A binder for this site has to solve a mixed chemical problem: the surface combines the backbone hydrogen-bonding groups of a β-strand with hydrophobic side chains, glycine-containing stretches and charges of both signs. The target is the C-to-U editing enzyme APOBEC-1, isoform X1, from Iguania, and the binder is a 64-residue miniprotein.

Target sequence: MQGWKLEAEEFLSNFGPSEHPEVTYLLYEIQWGRSRRTWKNWCRNIHPEHAEIIFLEDEEVHDRPDIPCNITWFVPWTPCGACAYEIIAFLEERPNVNLEILAAQVYKPYDHRNRKGLRDLADEAQISIMEFSDYQYCWEKFVDHQGMNLRAGRGFSNQRRIDSRQLDSIINPF

Starting binder: RKLDLSSDSNVAVVFVVEDPRARSASGKRVVWVLIAVPDEDTGRPVDATLEPYDLEDVEDLLER

A model of the two together, with the target as the first chain:
């Protein structure tokens, strides 16, 4: 298990503030049926494919059509417009799958294709901005933290609130 | 080397990472602080770097 986990610096650089990370990690957990267990792993982008598409194409991870499949994604950025429609198509074909997306920040929030994709995706999946407890959860479950503790800096909650309002404005525009 | 971390500075402390077993040369608790500056156009913290500090020097920069 520990051999698959991210290094602390990889997590911080990817989920911390960045303009355009070249490597994008997608951390995920899957809960099947009524099981109390969650299956955890990660994937990353493999140019030119975004991490979301890499996940969707890995059928061995999620393709059990007769069993409820609750998927949670932790991503540094919300899906781009093109990925949003791939995710929508995936979910529409798999009614057993429920998807929640927790993002550190909104990807290129003024790009019209991204805005439209996110709006349409929000009808099919839950999308929100990560709270600090989500970062601590990822730190504990996906990171080889070597006993180190993660704490929030002053102003974290305010910046998160700003980012969350930005996402809400895209998803609920009137 | 060290950025001005005062509350009046244009520097954001995003995260702090502590190894509870680590001590500085002076025996103080040490933390690694993820520091960013606001982007000129958006005001959002960007291009974070990780720097070491004594915990007591940055304790008032942590979220309560």
């Amino acid at each position: 298990m520990q051999g698959w986990k991210l290094e602390a610096e990889e997590f911080l650089s990817n989920f911390g503030p960045s303009e355009h990370p070249e490597v994008t990690y997608l951390l995920y957990e899957i809960q099947w049926g009524r099981s109390r267990r969650t299956w955890k792993n990660w994937c990353r982008n493999i140019h030119p494919e975004h991490a979301e598409i890499i996940f969707l194409e890995d059928e061995e991870v999620h393709d059990r059509p007769d069993i409820p499949c609750n998927i949670t994604w932790f991503v540094p950025w919300t899906p781009c417009g093109a990925c949003a429609y791939e995710i929508i198509a995936f979910l529409e074909e798999r009614p057993n799958v429920n998807l929640e997306i927790l993002a550190a920040q909104v990807y290129k929030p003024y790009d019209h294709r991204n805005r439209k994709g996110l709006r349409d995706l929000a009808d099919e999946a839950q999308i929100s901005i990560m709270e600090f407890s989500d970062y601590q959860y990822c730190w504990e479950k996906f990171v080889d933290h070597q006993g180190m503790n993660l704490r929030a800096g002053r102003g974290f909650s305010n910046q998160r609130r700003i980012d969350s309002r930005q996402l809400d404005s895209i998803i609920n525009p009137f | 080397r060290k950025l001005d971390l005062s509350s009046d500075s244009n520097v954001a402390v995003v995260f702090v990472v502590e190894d509870p077993r680590a001590r500085s040369a002076s025996g103080k608790r040490v933390v690694w602080v993820l520091i960013a500056v606001p982007d000129e156009d958006t005001g959002r913290p960007v291009d974070a770097t990780l720097e070491p500090y004594d915990l007591e020097d940055v304790e008032d920069l942590l979220e309560r």

Every structure and outcome here expresses a computational prediction of the interface, and none is a laboratory measurement. Substitutions are always in the binder. Each mutant is made from, and compared with, the incumbent, the best design so far, and its substitutions are kept only if it does better.

The first mutant combines p.Phe15Tyr and p.Asp39Glu. Binder Phe15, on strand 1, nestles among target Leu12, Phe132, Tyr135, Leu150 and Phe156, while loop residue Asp39 lies near the similarly charged target Glu19. Think of the pair as a large predicted downgrade to binding. No reliable bound arrangement emerges. Burying a hydroxyl among hydrophobic groups may be costly, although neither substitution is isolated.

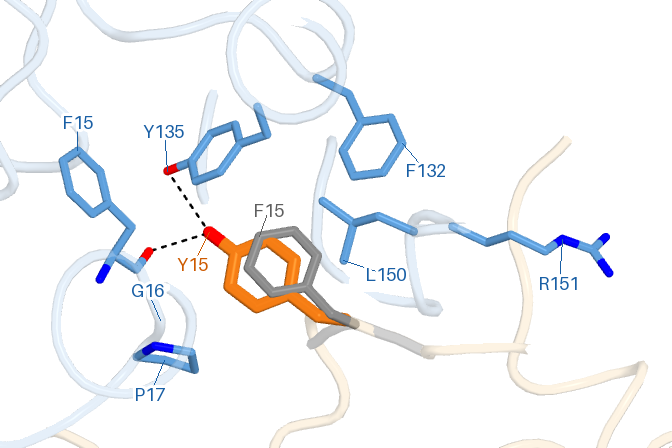
Binder p.Phe15Tyr, with the old side chain gray and the new one orange, near target Phe132, Tyr135 and Leu150 in blue. Each close-up shows one of several predicted models, with close polar atoms joined by dashes; the text goes by what most predictions agree on, which may be fewer bonds.

Now p.Phe15Tyr is paired with p.Arg44Glu. Binder Arg44, in a loop, hydrogen-bonds to target Gln105 and forms a salt bridge with target Asp163. Once both are made, the binder is expected to grip far more loosely than the incumbent does. Its placement is again uncertain. The shared tyrosine is a suspect, but so is putting an acid opposite an aspartate.

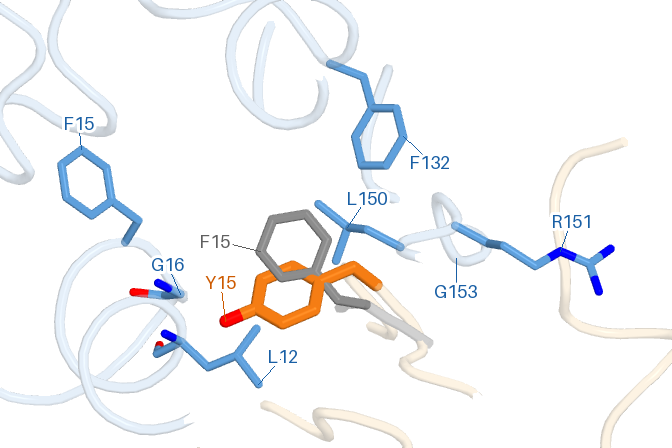
Binder p.Phe15Tyr beside target Leu12, Phe132 and Leu150.

The next mutant carries p.Val17Asn and p.Arg44Thr, changing that same arginine and a strand 1 valine that rests against target Leu12, Trp139 and Met148. This variant is predicted to leave the binder much less able to bind. No dependable complex results. Plausibly, polar asparagine suits the hydrophobic patch poorly, and threonine cannot supply a salt bridge.

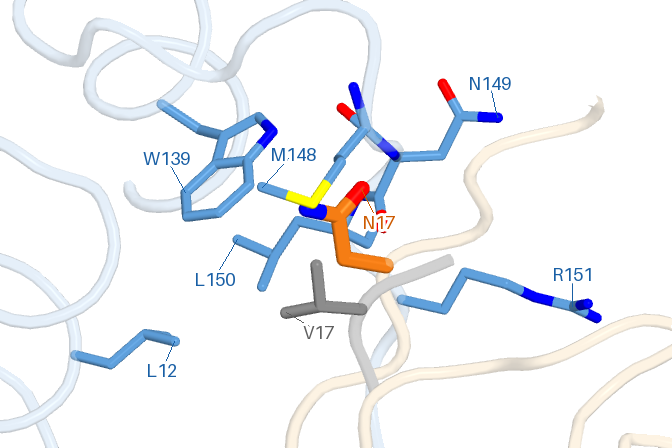
Binder p.Val17Asn, overlaid on the earlier design's pose, near target Leu12, Trp139 and Met148.

Consider p.Ala12Val on strand 1 with p.Thr42Asp in a loop. Neither original residue touches the target consistently. Think of these as neutral for predicted binding. Val12 reaches target Gly155 and Asp42 finds no partner, so an added contact need not bring an advantage.

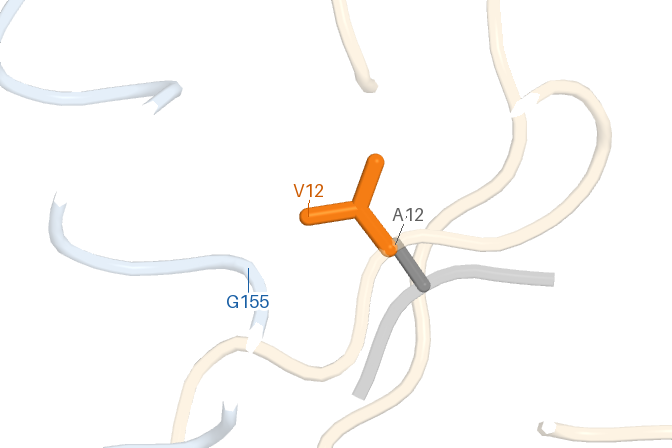
Binder p.Ala12Val beside target Gly155.

In p.Arg44His with p.Asp47Phe, the salt-bridging arginine changes along with a strand 3 aspartate that grazes target Pro17 and Ser18. Once these are made, the modelled grip is about as tight as the incumbent's. His44 only brushes target Pro109 and Gln166, and Phe47 makes no lasting contact. The salt bridge seems dispensable here, though its loss may be offset because binder Asp39 no longer sits near target Glu19.

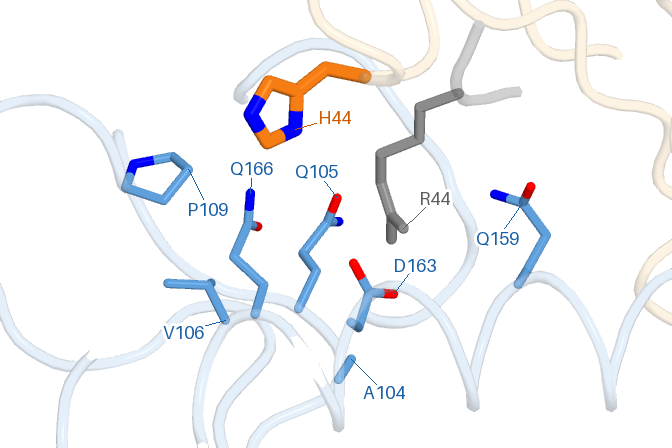
Binder p.Arg44His near target Gln105, Pro109, Asp163 and Gln166.

Next come p.Val14Tyr and p.Ser26Asp. Binder Val14, on strand 1, touches target Pro17 and pairs its backbone with target Gly153; loop residue Ser26 has no regular partner. The variant is predicted to leave the binder better able to bind, and it becomes the incumbent. Tyr14 keeps the old contacts and spreads onto target Gly155, Phe156 and Gln159, although binder Val17 loses target Leu12. Since Asp26 contacts nothing steadily, the ring's broader coverage is the likelier explanation, but the two are not separated.

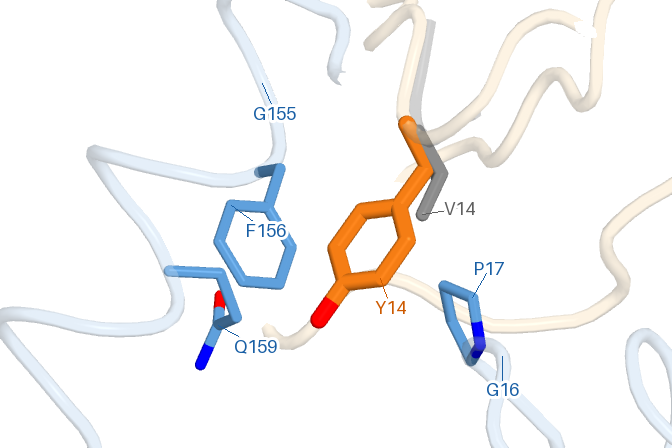
Binder p.Val14Tyr with target Pro17, Gly155, Phe156 and Gln159.

Take p.Asp19Leu with p.Val46Trp. Binder Asp19, in a loop, leans on target Met148, and Val46, on strand 3, on target Glu19. Think of this as a large downgrade to computed binding. Both replacements keep those partners, and binder Glu18 gains a salt bridge to target Arg151. However, Tyr14 loses target Gly155 and Ala36 loses target Pro17, so perhaps the added bulk disturbs the fit.

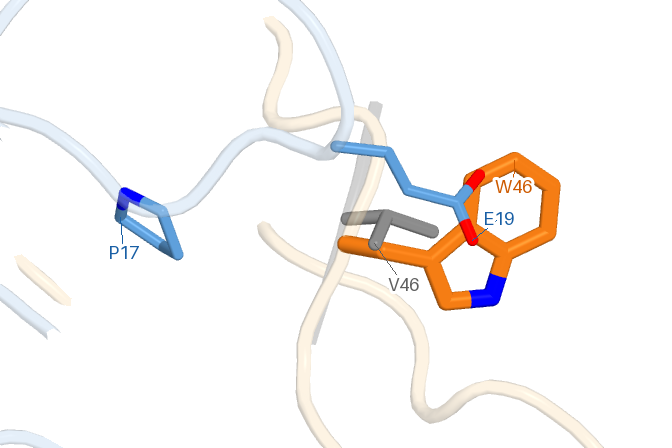
Binder p.Val46Trp beside target Pro17 and Glu19.

The single substitution p.Leu61Tyr alters a helix residue whose backbone hydrogen-bonds to that of target Arg154. Once it is made, the binder is expected to grip more tightly, and Tyr61 is carried forward. The same backbone bond remains and no new contact appears, so the contacts do not explain the gain.

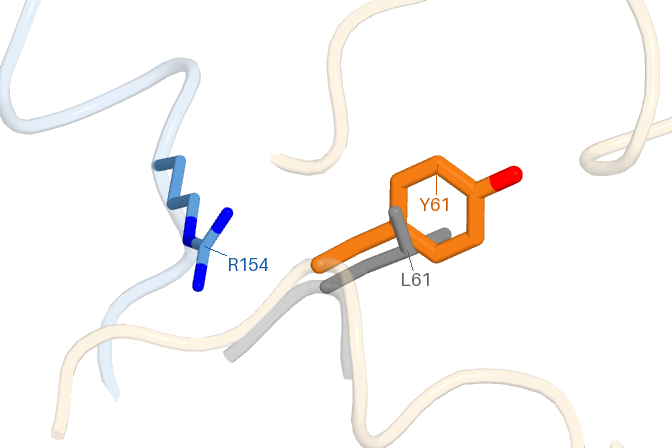
Binder p.Leu61Tyr beside target Arg154.

Here p.Phe15Tyr, in the hydrophobic pocket, accompanies p.Glu63Gln. Binder Glu63, near the C-terminus, hydrogen-bonds to target Ala152 and Ser157 and lies against target Arg154. The variant is predicted to be much less able to bind. Tyr15 stays in the pocket and bonds to the backbone of the target's own Phe15; Gln63 keeps its hydrogen bonds but packs less extensively. Every mutant with Tyr15 has fared badly, suggesting that the hydroxyl does not repay the cost of leaving water, though it is never tested alone.

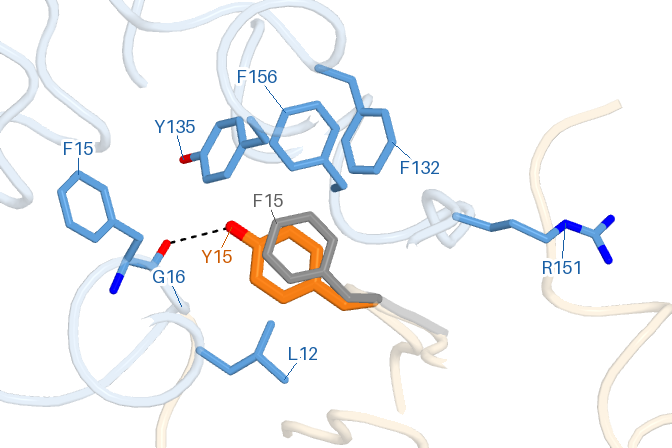
Binder p.Phe15Tyr among target Phe15, Phe132, Tyr135 and Phe156.

With p.Leu34Ala, a strand 2 side chain that skims target Leu12, Gly16 and Pro17 is shortened. Think of it as a predicted downgrade to binding. Ala34 has no persistent contact. Leucine may fill space at the rim of the interface or support the binder's own sheet.

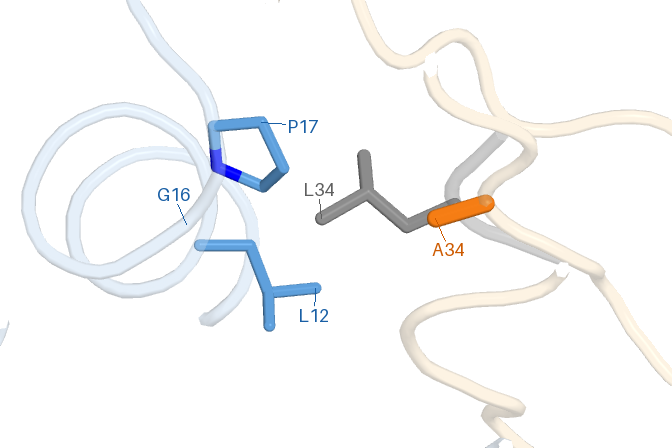
Binder p.Leu34Ala near target Leu12, Gly16 and Pro17.

Both p.Leu55Phe and p.Asp60Glu lie in the binder's helix, where Leu55 lightly meets target Arg151 and the Asp60 backbone bonds to target Arg154. Once they are made, the binder is expected to hold about as tightly as the incumbent, which stays. Both interactions survive, though Tyr14 loses target Gln159. A backbone bond can plausibly tolerate such a conservative side-chain change.

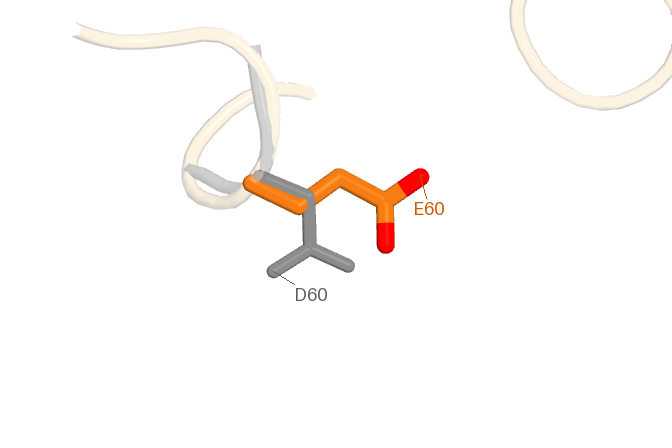
Binder p.Asp60Glu, with no target residue near enough to be drawn.

Now take p.Tyr14Asn with p.Leu62Val. Binder Tyr14 covers target Pro17, Gly155, Phe156 and Gln159, while loop residue Leu62 grazes target Arg151 through Arg154. This variant is predicted to leave the binder far less able to bind. Val62 settles against target Arg151, but Asn14 retains only target Pro17 and the backbone bond. Lost aromatic coverage is a likely contributor.

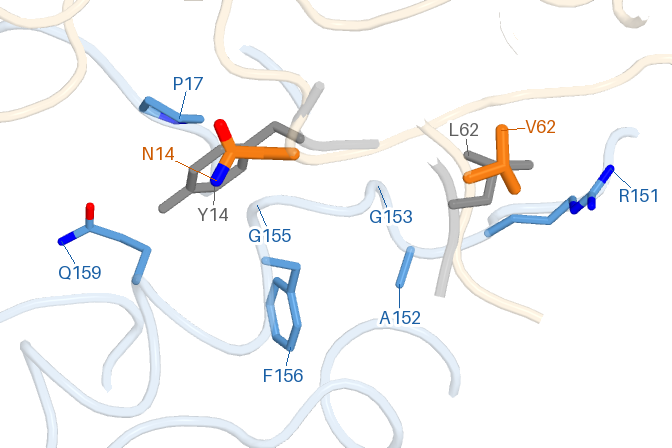
Binder p.Tyr14Asn and p.Leu62Val with target Pro17, Arg151, Gly155 and Phe156.

In p.Pro20Leu with p.Ala36Phe, the loop proline starts at the fringe of target Gly147 through Asn149, and the strand 2 alanine sits against target Pro17. Think of the pair as a severe downgrade to modelled binding. Leu20 just reaches target Asn149 and Phe36 still meets target Pro17, but the binder shifts. The ring may be too large for this space, or losing proline may loosen the loop.

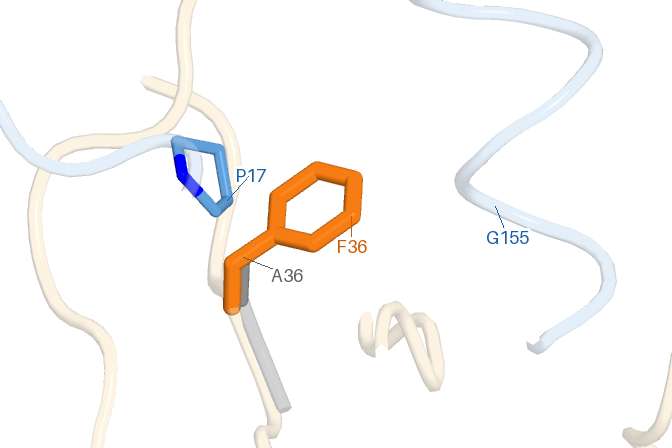
Binder p.Ala36Phe beside target Pro17 and Gly155.

The mutant with p.Tyr14Val and p.Ala36Pro changes two residues that both rest on target Pro17. Once these are made, the predicted grip is far looser than the incumbent's. Val14 misses target Gly155 and Gln159, and both Pro36 and binder Ala48 lose target Pro17. Besides the missing ring, proline may distort strand 2, since it lacks a backbone NH.

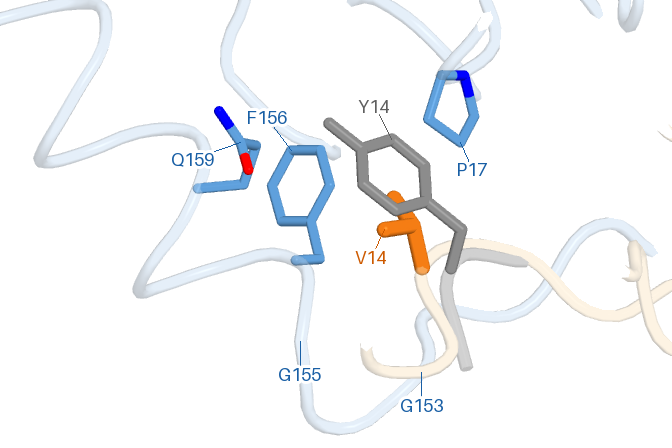
Binder p.Tyr14Val with target Pro17, Gly155, Phe156 and Gln159.

Next, p.Arg44Glu joins p.Leu55Ala, replacing the partner of target Gln105 and Asp163 and a marginal neighbor of target Arg151. The variant is expected to be less able to bind. Neither new residue engages the target, and binder Pro45 loses target Gln159, although binder Glu59 gains a salt bridge to target Arg151. Histidine at 44 is tolerated in an earlier mutant, so charge repulsion is a more plausible cause than salt-bridge loss alone; trimming the leucine may also matter.

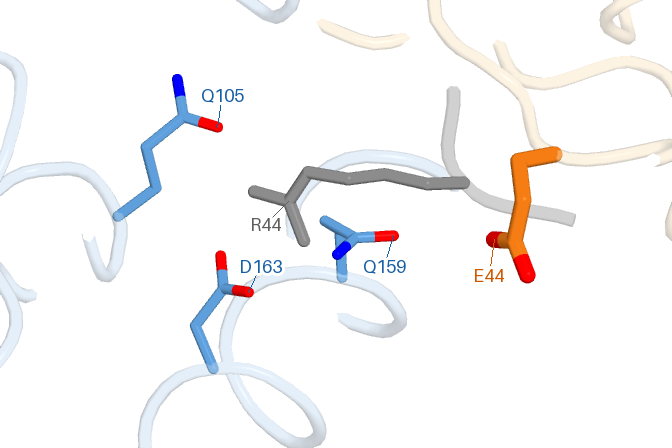
Binder p.Arg44Glu near target Gln105, Gln159 and Asp163.

Consider p.Pro38Leu with p.Asp47Glu. Binder Pro38, on strand 2, has no stable target contact, and Asp47 lies close to the negative target Glu19. Think of these as a predicted upgrade to binding; both enter the incumbent. Leu38 brushes target Gln159, and Glu47 is clear of target Glu19. Binder Leu34 now packs against target Pro17, and the binder's Gly43 backbone bonds to target Gln159. Reduced repulsion, a less constrained strand, or both could be responsible.

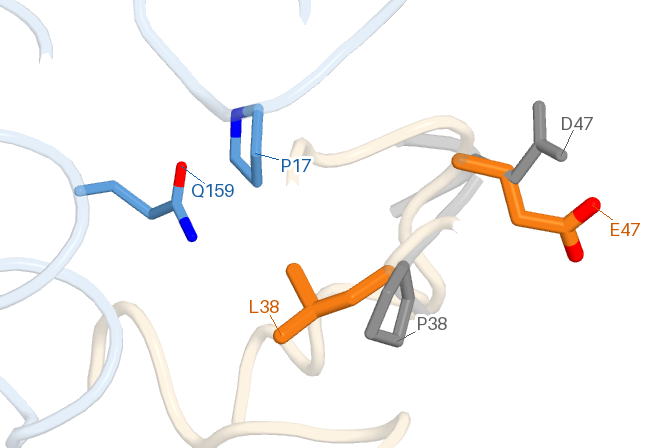
Binder p.Asp47Glu and p.Pro38Leu with target Pro17 and Gln159.

Another mutant combines p.Val16Asn and p.Arg21Leu. Binder Val16, on strand 1, pairs its backbone with target Arg151, and loop residue Arg21 bonds to the backbone of target Gln146. The variant is predicted to leave the binder much less able to bind. Asn16 adds hydrogen bonds to the backbone of target Arg151 and Ala152, yet Leu21 disengages and the binder moves. Asparagine's weaker preference for strands and the lost loop anchor may outweigh the new bonds.

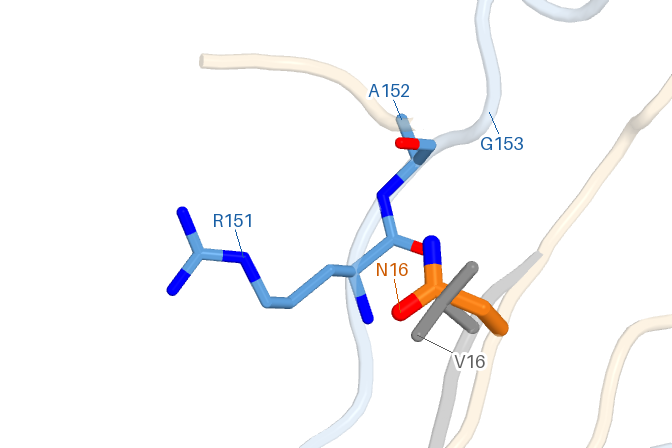
Binder p.Val16Asn beside target Arg151, Ala152 and Gly153.

Turn to p.Tyr14Phe with p.Asp19Glu. Binder Tyr14 now spans target Gly16, Pro17, Gly155, Phe156 and Gln159, and Asp19 still touches target Met148. Once both are made, the binder is expected to grip more loosely. Phe14 loses both glycines; Glu19 keeps the methionine, but binder Arg21 lets go of target Gln146. The hydroxyl may help seat the ring, although the loop change could equally be the cause.

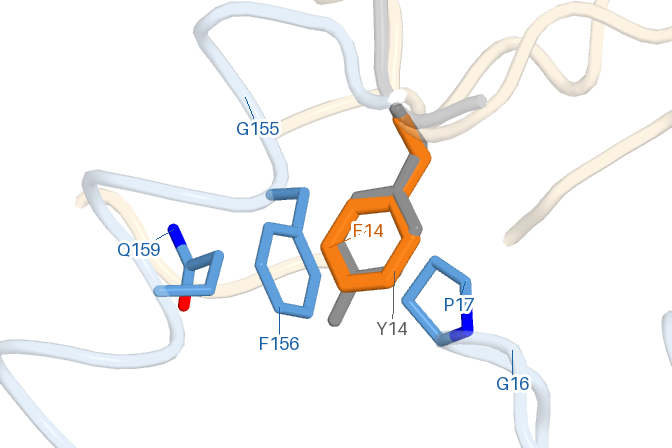
Binder p.Tyr14Phe with target Gly16, Pro17, Gly155 and Phe156.

The substitution p.Tyr14Leu changes that same tyrosine alone. This variant is predicted to leave the binder less able to bind. Leu14 misses target Gly16 and Phe156, and binder Ala36 and Ala48 lose target Pro17. Hydrophobicity by itself seems insufficient: a flat ring probably fits this proline and glycine surface better than a branched chain.

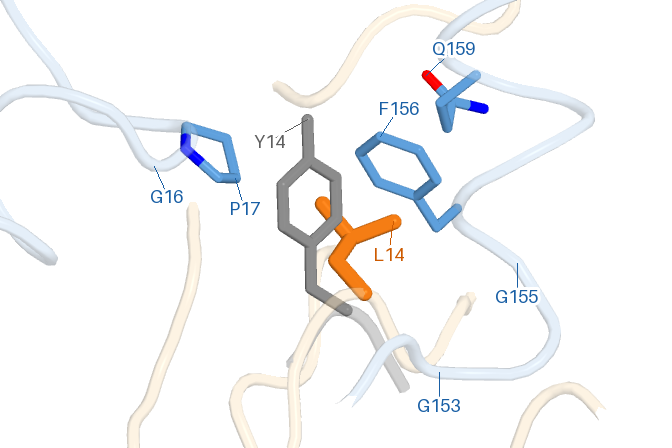
Binder p.Tyr14Leu with target Gly16, Pro17, Phe156 and Gln159.

The best design overall carries p.Val14Tyr, p.Ser26Asp, p.Pro38Leu, p.Asp47Glu and p.Leu61Tyr. It is predicted to bind far better than the starting design, with a confidently modelled interface.

Final binder: RKLDLSSDSNVAVYFVVEDPRARSADGKRVVWVLIAVLDEDTGRPVEATLEPYDLEDVEDYLER

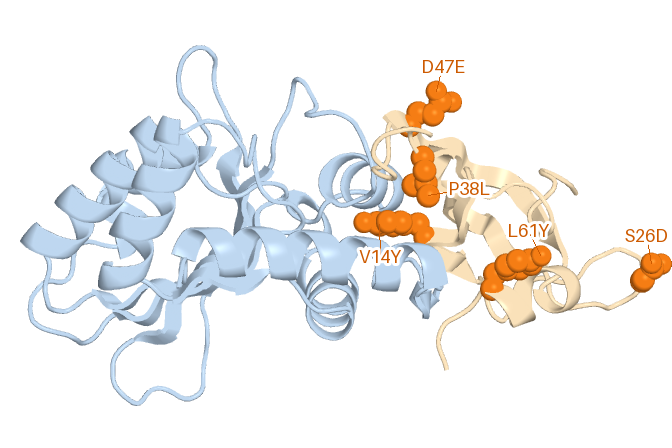
The final complex, with the target pale blue, the binder pale orange and the side chains that differ from the start as orange spheres.

The predictions favor a binder whose strand 1 pairs with the target backbone between Asn149 and Gly155, through binder positions 13, 14, 16 and 18. Along that strand they prefer tyrosine at 14 to cover the surface around target Pro17 and Gly155, phenylalanine at 15 for the hydrophobic pocket, strand-forming valine at 16, and nonpolar valine at 17 against target Trp139 and Met148. Around this core, binder Leu34 and a small Ala36 meet target Pro17, while binder Arg21, Arg44 and Glu63 supply polar contacts. Tyrosine is favored at 61 for reasons that remain unclear.

Only the preferences at binder positions 14, 34 and 61 rest on single substitutions, so the others are more tentative. With that caution, the predictions argue against polar groups at 15 through 17, smaller side chains at 14 or 34, bulk at 36 or 46, proline in strand 2, and acidic groups held close to target Glu19 or Asp163.